# Nanobody substitutions against a YwqK family antitoxin

The target is a toxin-antitoxin system YwqK family antitoxin from Mucilaginibacter.

Target sequence: MGLIVTYDDVQQRGTDSGGGIIYYYKGFPLTGMIRETVDGIVVGESEFTDGHIGGVQRLFYSSGQIEEEYTIWFNKLEGTFTEWDKNGNVTSQTYWKNGVQIG

Starting nanobody, numbered sequentially: QVQLQESGGGLVQPGGSLRLSCAASGFISRRSVLSWVRQAPGEGREWVSSISLISGRTFYAKSVKGRFTIARDNVKNTLYLLMDSLKSDDTAVYYCAKGRGGMIDFATSWGQGTQVTVSS

Predicted structure:
Amino acid sequence: MGLIVTYDDVQQRGTDSGGGIIYYYKGFPLTGMIRETVDGIVVGESEFTDGHIGGVQRLFYSSGQIEEEYTIWFNKLEGTFTEWDKNGNVTSQTYWKNGVQIG
Amino acid sequence: QVQLQESGGGLVQPGGSLRLSCAASGFISRRSVLSWVRQAPGEGREWVSSISLISGRTFYAKSVKGRFTIARDNVKNTLYLLMDSLKSDDTAVYYCAKGRGGMIDFATSWGQGTQVTVSS
Repeated sequence: MGLIVTYDDVQQRGTDSGGGIIYYYKGFPLTGMIRETVDGIVVGESEFTDGHIGGVQRLFYSSGQIEEEYTIWFNKLEGTFTEWDKNGNVTSQTYWKNGVQIG
Repeated sequence: QVQLQESGGGLVQPGGSLRLSCAASGFISRRSVLSWVRQAPGEGREWVSSISLISGRTFYAKSVKGRFTIARDNVKNTLYLLMDSLKSDDTAVYYCAKGRGGMIDFATSWGQGTQVTVSS
């Protein structure tokens, strides 16, 4: 998936039944990544599918080092949930299936 | 686990104002998104507003934009919803939630709720 946008590039088009904001890009439900910056530093990335949050979610330290990465589908954690310290060392890694921790 | 406690609800006339508070007892990571969600009798839950703690970016439902303001006091660990120009349609139980951007099913913590009633 290649599309990367910012919150300034998208329009809110209501909320889904779970309360999540639905985003559109250029008239179509967003499928892509919203990248958020503070003072030119990427602090977060959130993947959306058909306007709804779904896919990879990332947080970053102000240094640019990744802090947290996980995947959600259908509002449930799926796969690896990884956390790092500021030096890039993994400090936690858990495993999820359909929103249930399995490791 | 953080505990969330809403307060500040009450009975007001149309056009009135209220400030809701959500006190947190426990740690809230800067990675969190804090939200206000409301539920009127017989209705599903409706997302109202969110604030991203890492960026400070605020988000509002169309029905409340321009009338409601979300704010956070980091020192007091308290989330606020400043409600102006209240209408009867704003009558609901208001909840604060910690989680991601108004995704109720993904929220990890919920408050007990505070009743807001807008009636003449």

All structures and outcomes here are computational predictions, and none has been confirmed by experiment.

## 1. p.Gly102Ala

With p.Gly102Ala, predicted binding is essentially unchanged. Glycine and alanine at this CDR3 position both just graze target Gly19 and Gly20, so the added methyl group seems to fit without contributing. The starting nanobody remains the parent sequence, which is replaced only when a mutant scores above it.

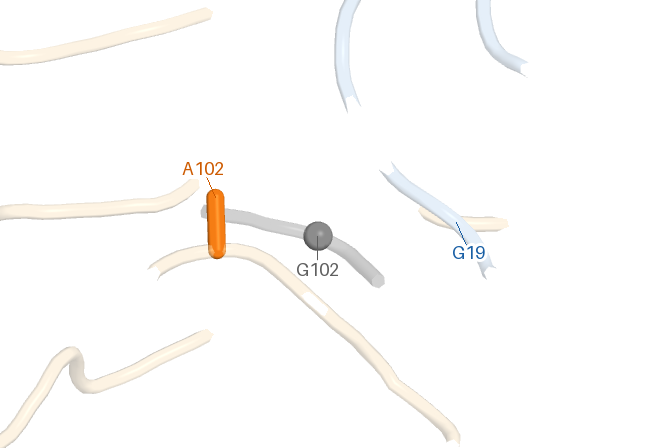
The p.Gly102Ala site beside target Gly19, with the old residue in gray, the new one in orange and the target in blue. In every panel, a dashed line is a polar contact in that particular model; the text counts only contacts that most of the models share.

## 2. p.Arg100Phe

The p.Arg100Phe mutant scores below the parent sequence. In CDR3, Arg100 only brushes target Tyr70, yet with phenylalanine the nanobody cannot be placed reliably. That faint contact does not explain the loss, though the positive charge may matter.

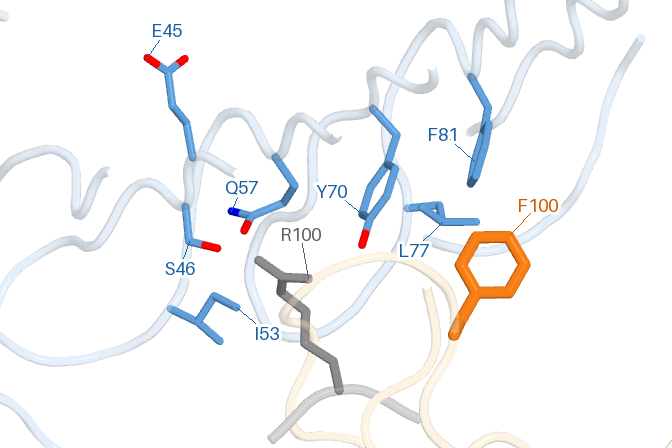
The p.Arg100Phe mutant overlaid on the parent pose, near target Ile53, Tyr70, Leu77 and Phe81.

## 3. p.Arg31Lys + p.Gly102Thr

The modelled interaction gets much stronger with p.Arg31Lys + p.Gly102Thr, and this mutant becomes the parent sequence. In CDR1, Arg31 rests against target Leu59 and forms salt bridges with Glu68 and Glu83. Lys31 keeps these contacts, adds a salt bridge to target Glu67 and packs against Glu67 and Glu68. Thr102 has no consistent partner. Lysine's compact charged tip may suit this acidic cluster, but the paired change prevents crediting either substitution alone.

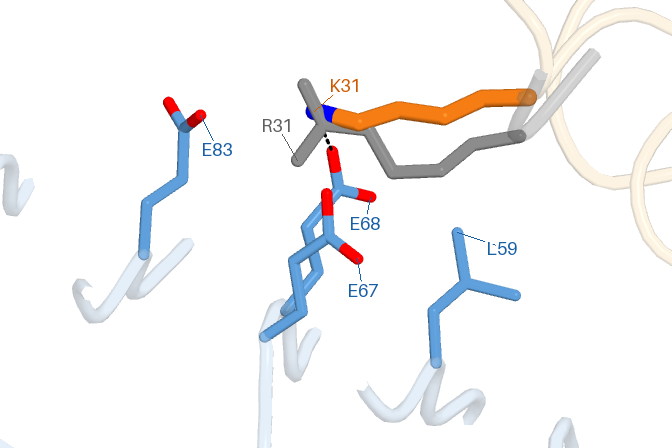
The p.Arg31Lys site with target Leu59, Glu67, Glu68 and Glu83.

## 4. p.Thr102Tyr + p.Asp105Thr

Combining p.Thr102Tyr + p.Asp105Thr leaves predicted binding about the same, so the parent sequence stays. Binder Asp105 lies against target Gly18, their backbones hydrogen-bonded, whereas Thr105 only skims it. Binder Ile104 also loses its packing against target Gly19, while Tyr102 lightly touches target Tyr7. The lost contacts may be dispensable, or the substitutions may offset each other.

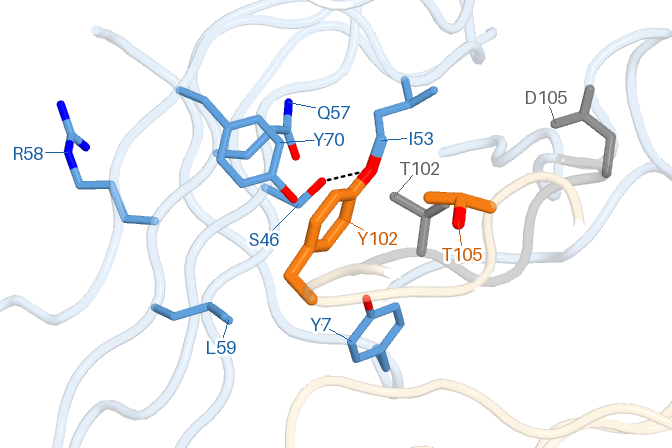
The p.Thr102Tyr + p.Asp105Thr sites, with the parent overlaid on the new pose, and target Tyr7, Ile53 and Tyr70.

## 5. p.Ser55Tyr + p.Arg57Ile

Predicted binding is far weaker for p.Ser55Tyr + p.Arg57Ile. In the parent's CDR2, Ser55 hydrogen-bonds to target Glu36, and Arg57 lies against target Tyr7 while pairing with Asp8. The mutant has no dependable pose. Crowding by tyrosine and the loss of a complementary charge are both plausible causes.

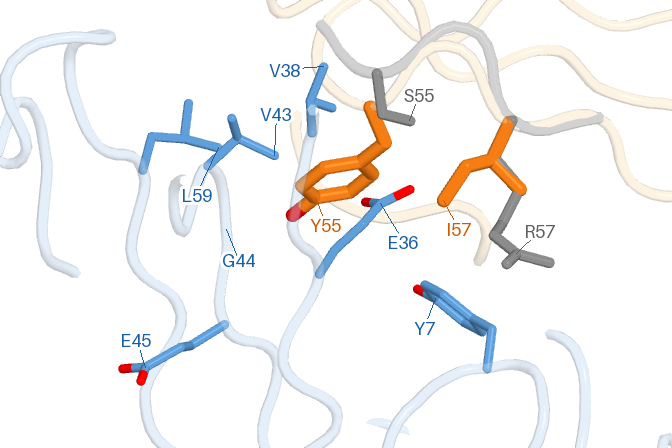
The p.Ser55Tyr + p.Arg57Ile mutant overlaid on the parent pose, near target Tyr7, Glu36 and Val43.

## 6. p.Arg100Glu

The charge reversal p.Arg100Glu scores far below the parent sequence. In the current parent, Arg100 forms a salt bridge with target Glu68. Glutamate would bring like charges together there, and that repulsion may be why the prediction finds no convincing arrangement.

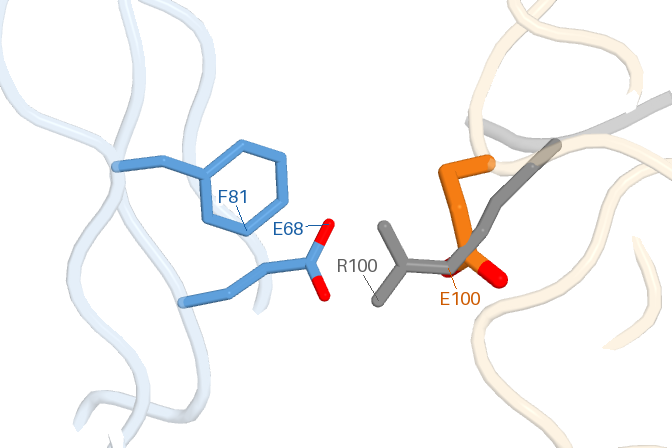
The p.Arg100Glu site with target Glu68 and Phe81.

## 7. p.Ile104Pro + p.Ala107Ser

With p.Ile104Pro + p.Ala107Ser, the modelled interaction gets much weaker. In the parent's CDR3, Ile104 sits against target Gly19 and Ala107 makes no lasting target contact; the mutant's placement is uncertain. Proline restricts the backbone and removes its amide hydrogen, so it could distort the loop, although serine may share the blame.

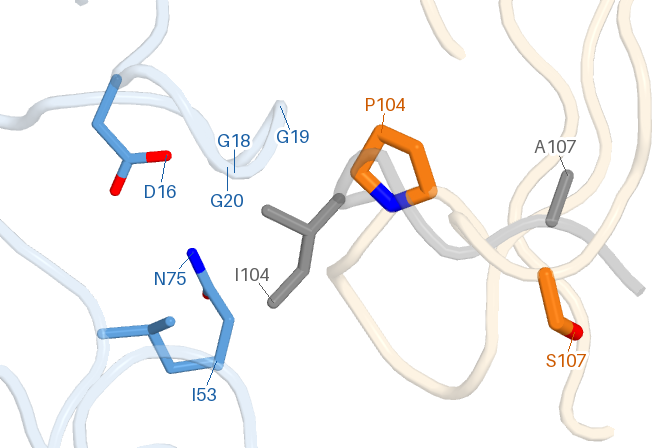
The p.Ile104Pro + p.Ala107Ser sites with target Gly18, Gly19, Gly20 and Asn75.

## 8. p.Arg100Leu

Introducing p.Arg100Leu makes predicted binding much weaker. Leucine cannot reproduce the salt bridge from binder Arg100 to target Glu68, and no trustworthy pose emerges. Since a neutral side chain also fares badly, avoiding repulsion is apparently not enough: the position seems to need arginine's charge, its reach or both.

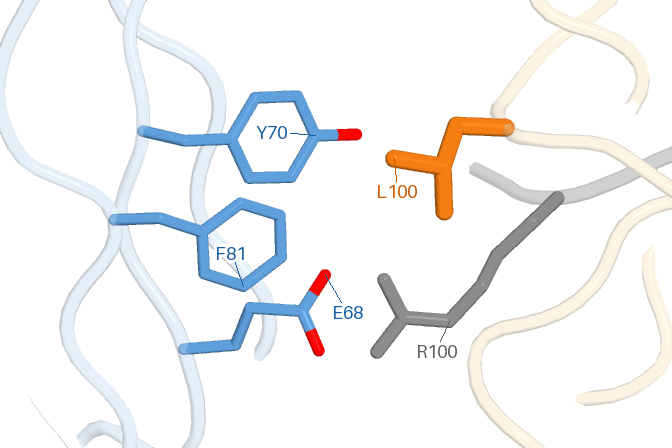
The p.Arg100Leu site with target Glu68, Tyr70 and Phe81.

## 9. p.Phe59Val + p.Gly101Ala

The p.Phe59Val + p.Gly101Ala mutant scores below the parent sequence. In CDR2, Phe59 spans target Tyr7 and Ile21, but the smaller valine reaches only Ile21. Binder position 101 has no stable contact before or after. Elsewhere, binder Arg57 trades its salt bridge with target Asp8 for a hydrogen bond to Tyr7, and binder Arg100 gains packing against target Phe81. The ring at position 59 may both cover the target and help orient Arg57.

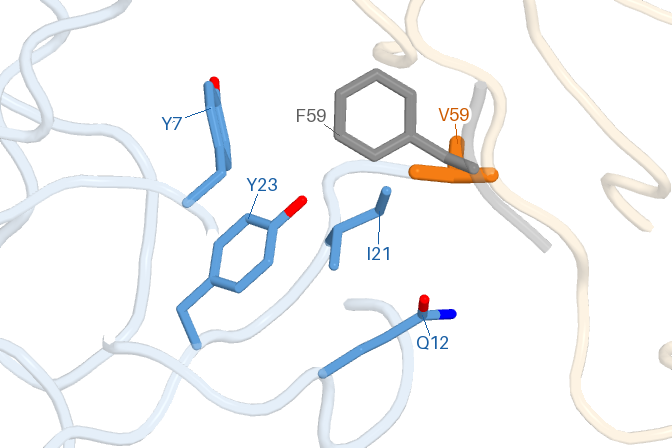
The p.Phe59Val site with target Tyr7, Gln12, Ile21 and Tyr23.

## 10. p.Gly101Thr + p.Asp105Ala

Predicted binding is stronger with p.Gly101Thr + p.Asp105Ala, and both substitutions enter the parent sequence. Thr101 makes glancing contact with target Ile53 and Tyr70, and binder Phe106 gains packing against target Leu77. Ala105 only grazes target Gly18, without the backbone hydrogen bond that Asp105 makes. These contacts do not clearly explain the gain. Replacing glycine may steady CDR3, and removing a negative charge may suit an acidic target surface.

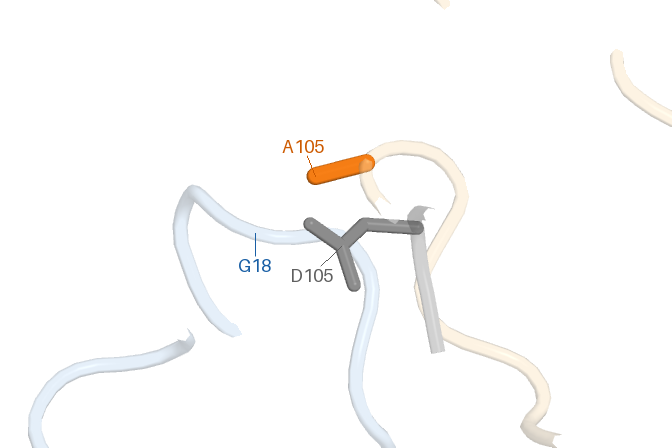
The p.Asp105Ala site beside target Gly18, with the parent overlaid on the new pose.

## 11. p.Arg30His + p.Arg100Ala

The pair p.Arg30His + p.Arg100Ala scores far below the parent sequence. Arg30 in CDR1 pairs with target Glu67, while binder Arg100 pairs with target Glu68 and lies against Tyr70 and Phe81. The mutant cannot be positioned with confidence. Histidine is mostly neutral and alanine is short and uncharged, so both salt bridges are probably lost.

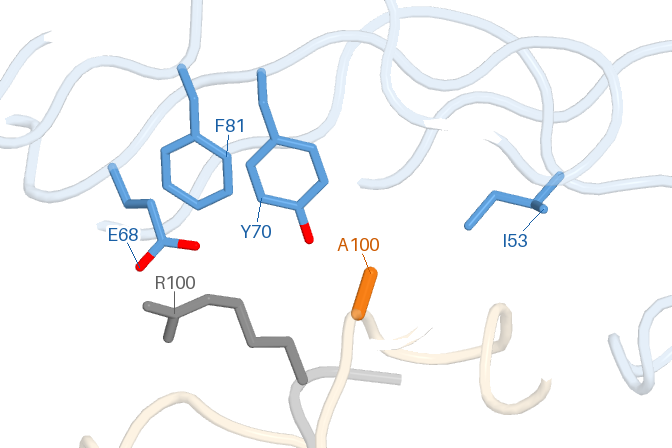
The p.Arg100Ala site with target Ile53, Glu68, Tyr70 and Phe81.

## 12. p.Ile54Met + p.Arg100Ile

The modelled interaction gets far weaker with p.Ile54Met + p.Arg100Ile. Ile54 in the parent's CDR2 covers the hydrophobic target residues Val43 and Leu59, but the mutant's pose is too uncertain to show whether methionine does likewise. Given the earlier substitutions at binder position 100, losing its salt bridge to target Glu68 could be explanation enough.

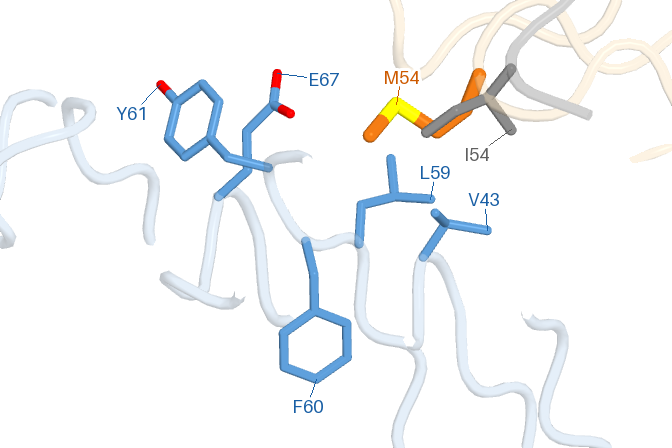
The p.Ile54Met site with target Val43, Leu59, Tyr61 and Glu67.

## 13. p.Lys31Arg + p.Ile54Arg

For p.Lys31Arg + p.Ile54Arg, predicted binding is much weaker. Binder Arg31 keeps lysine's salt bridges to target Glu67, Glu68 and Glu83. Binder Arg54 still meets target Val43 and Leu59, and even adds a salt bridge to Glu67. The contacts therefore do not explain the drop. Placing a charge on a hydrophobic patch, or crowding bulky arginines around one glutamate, may cost more than the new pairing returns.

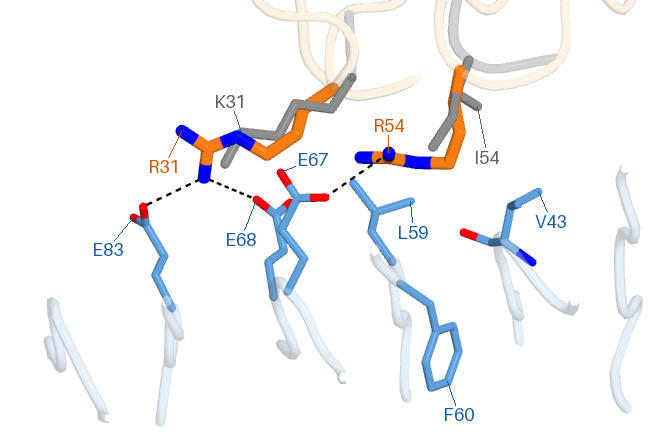
The p.Lys31Arg + p.Ile54Arg sites with target Val43, Leu59, Glu67, Glu68 and Glu83.

## 14. p.Thr101Gly + p.Thr102Gly

The p.Thr101Gly + p.Thr102Gly mutant scores far below the parent sequence. In this parent, Thr102 packs against target Ile21; glycine gives that up and merely brushes target Gly19 and Gly20. Binder position 101 keeps its light contact with target Ile53 and Tyr70. Besides losing packing, adjacent glycines probably make CDR3 more flexible and costlier to hold in one shape.

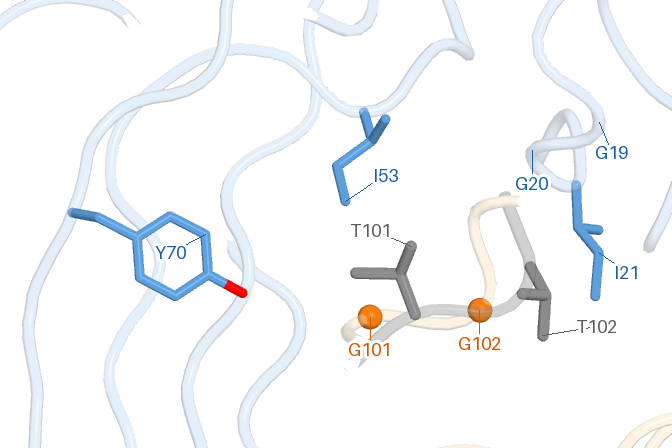
The p.Thr101Gly + p.Thr102Gly sites with target Gly19, Gly20, Ile21, Ile53 and Tyr70.

## 15. p.Arg30His + p.Arg57Trp

Much weaker predicted binding follows p.Arg30His + p.Arg57Trp. The salt bridge from binder position 30 to target Glu67 fades to a slight touch. Trp57 packs against target Tyr7 and Asp8 but lacks arginine's salt bridges to Asp8 and Glu36. Binder Ser52 gains a hydrogen bond to target Glu36, which apparently cannot make up for the missing charge pairs.

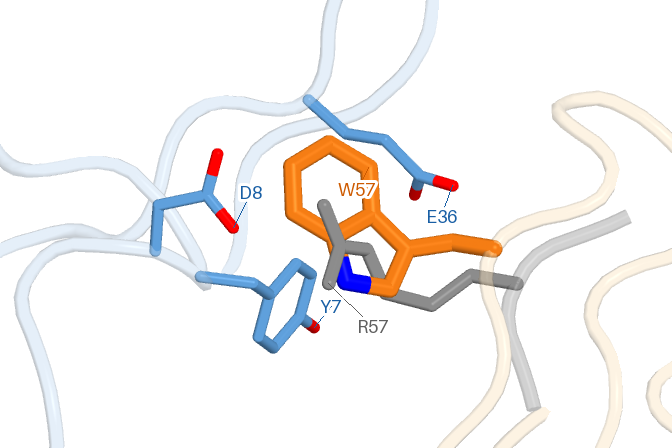
The p.Arg57Trp site with target Tyr7, Asp8 and Glu36.

## 16. p.Arg57Ser + p.Thr101Arg

With p.Arg57Ser + p.Thr101Arg, the modelled interaction gets far weaker. Ser57 hydrogen-bonds to target Glu36, but arginine's salt bridges and its packing against target Tyr7 are gone. So is the backbone hydrogen bond from binder Tyr60 to target Gln12. Arg101 only skims target Ser46, Ile53 and Tyr70, suggesting that a positive charge helps little without an acidic partner.

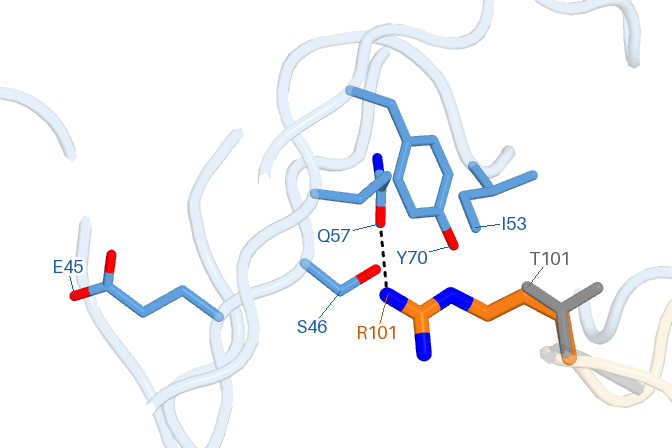
The p.Thr101Arg site with target Glu45, Ser46, Ile53, Gln57 and Tyr70.

## 17. p.Arg57Phe + p.Thr102Val

The combination p.Arg57Phe + p.Thr102Val scores far below the parent sequence. No reliable pose is available to inspect. Valine resembles threonine in shape and might still reach target Ile21, whereas phenylalanine cannot form salt bridges with target Asp8 and Glu36. Binder position 57 is thus the likelier cause, though threonine's hydroxyl could also matter.

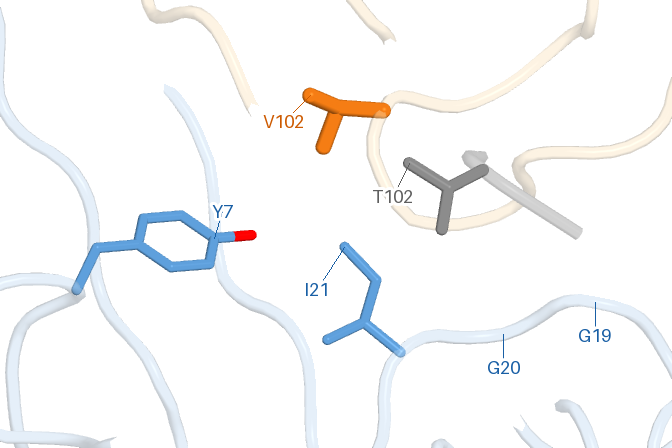
The p.Thr102Val site overlaid on the parent pose, with target Tyr7, Gly19, Gly20 and Ile21.

## 18. p.Phe106Leu

The modelled interaction gets stronger with p.Phe106Leu, which joins the parent sequence. In CDR3, Phe106 contacts target Ile72, Asn75, Lys76 and Leu77, while leucine keeps only Ile72. Meanwhile, binder Arg100 gains a salt bridge to target Glu83. The smaller hydrophobic side chain may let the loop settle into a better position for that pairing.

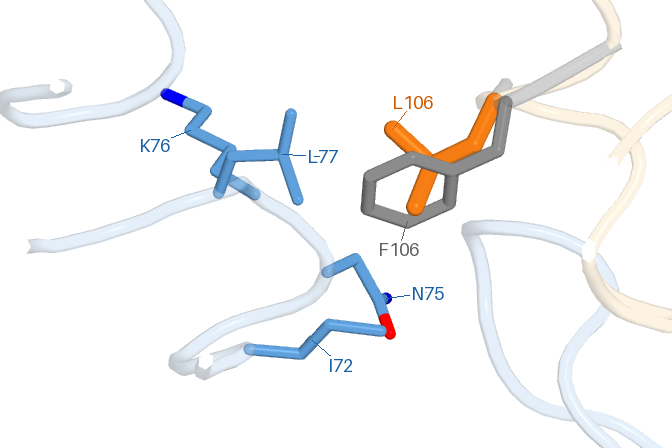
The p.Phe106Leu site with target Ile72, Asn75, Lys76 and Leu77.

## 19. p.Ser55Arg + p.Met103His

Predicted binding is far weaker with p.Ser55Arg + p.Met103His. In the parent, Ser55 hydrogen-bonds to target Glu36, and Met103 in CDR3 nestles among target Gly18, Gly20, Ile53 and Asn75. The mutant's placement is unresolved. Arginine may be too large for serine's space, and a rigid, polar histidine may fit poorly where flexible methionine lies.

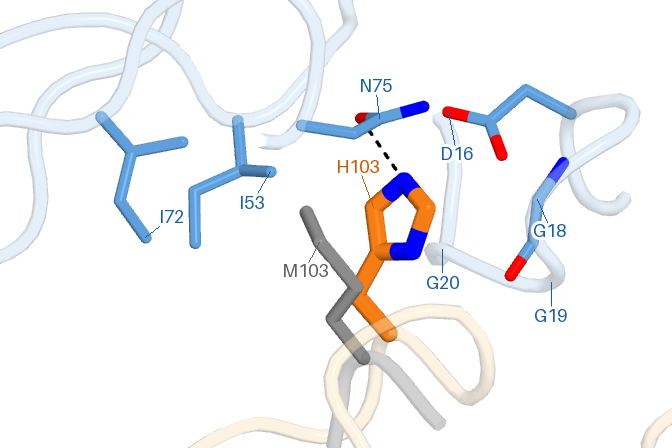
The p.Met103His site with target Gly18, Gly20, Ile53 and Asn75.

## The final design and what the target favors

The best design overall is mutant 18, which carries p.Arg31Lys + p.Gly101Thr + p.Gly102Thr + p.Asp105Ala + p.Phe106Leu. It scores far above the starting nanobody, and its interface is predicted with confidence.

Final sequence: QVQLQESGGGLVQPGGSLRLSCAASGFISRKSVLSWVRQAPGEGREWVSSISLISGRTFYAKSVKGRFTIARDNVKNTLYLLMDSLKSDDTAVYYCAKGRTTMIALATSWGQGTQVTVSS

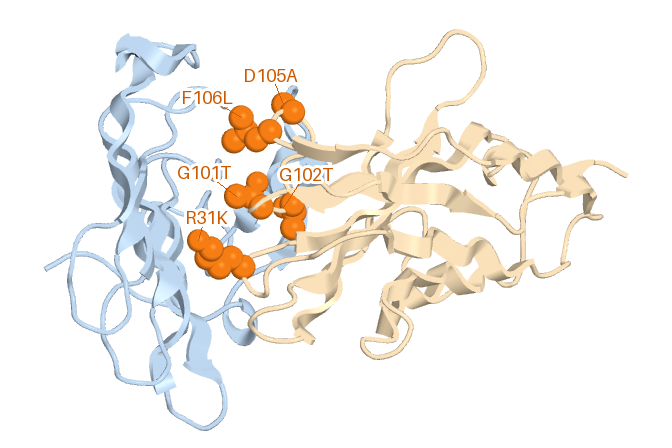
The whole final complex, with the target in pale blue, the binder in pale orange and side chains that differ from the start as orange spheres.

The predictions favor positive side chains placed against the target's acidic residues. Binder Arg30 meets target Glu67, binder Lys31 and Arg100 meet target Glu68 and Glu83, and binder Arg57 meets target Asp8 and Glu36. The evidence is clearest for Arg100, where single substitutions isolate the effect.

Around these charges, they favor hydrophobic packing: binder Ile54 on target Val43 and Leu59, binder Phe59 on target Tyr7 and Ile21, and binder Met103 beside target Ile53. At binder position 106, leucine is preferred to phenylalanine against target Ile72. Small polar residues appear to suit binder positions 55, 101 and 102, with serine hydrogen-bonding to target Glu36 and the threonines perhaps steadying CDR3.

In the final model, binder Ile104 and Ala105 both make backbone hydrogen bonds with target Gly18. The nanobody framework also takes part, through Trp47 against target Thr15 and Ile21 and through a backbone hydrogen bond from Tyr60 to target Gln12, though no mutant tests either position.

The predictions argue against replacing Arg100. Less directly, because the evidence comes from paired substitutions, they also disfavor removing Arg30 or Arg57, enlarging Ser55, charging position 54, shrinking Phe59, and putting proline at 104 or glycines at both 101 and 102.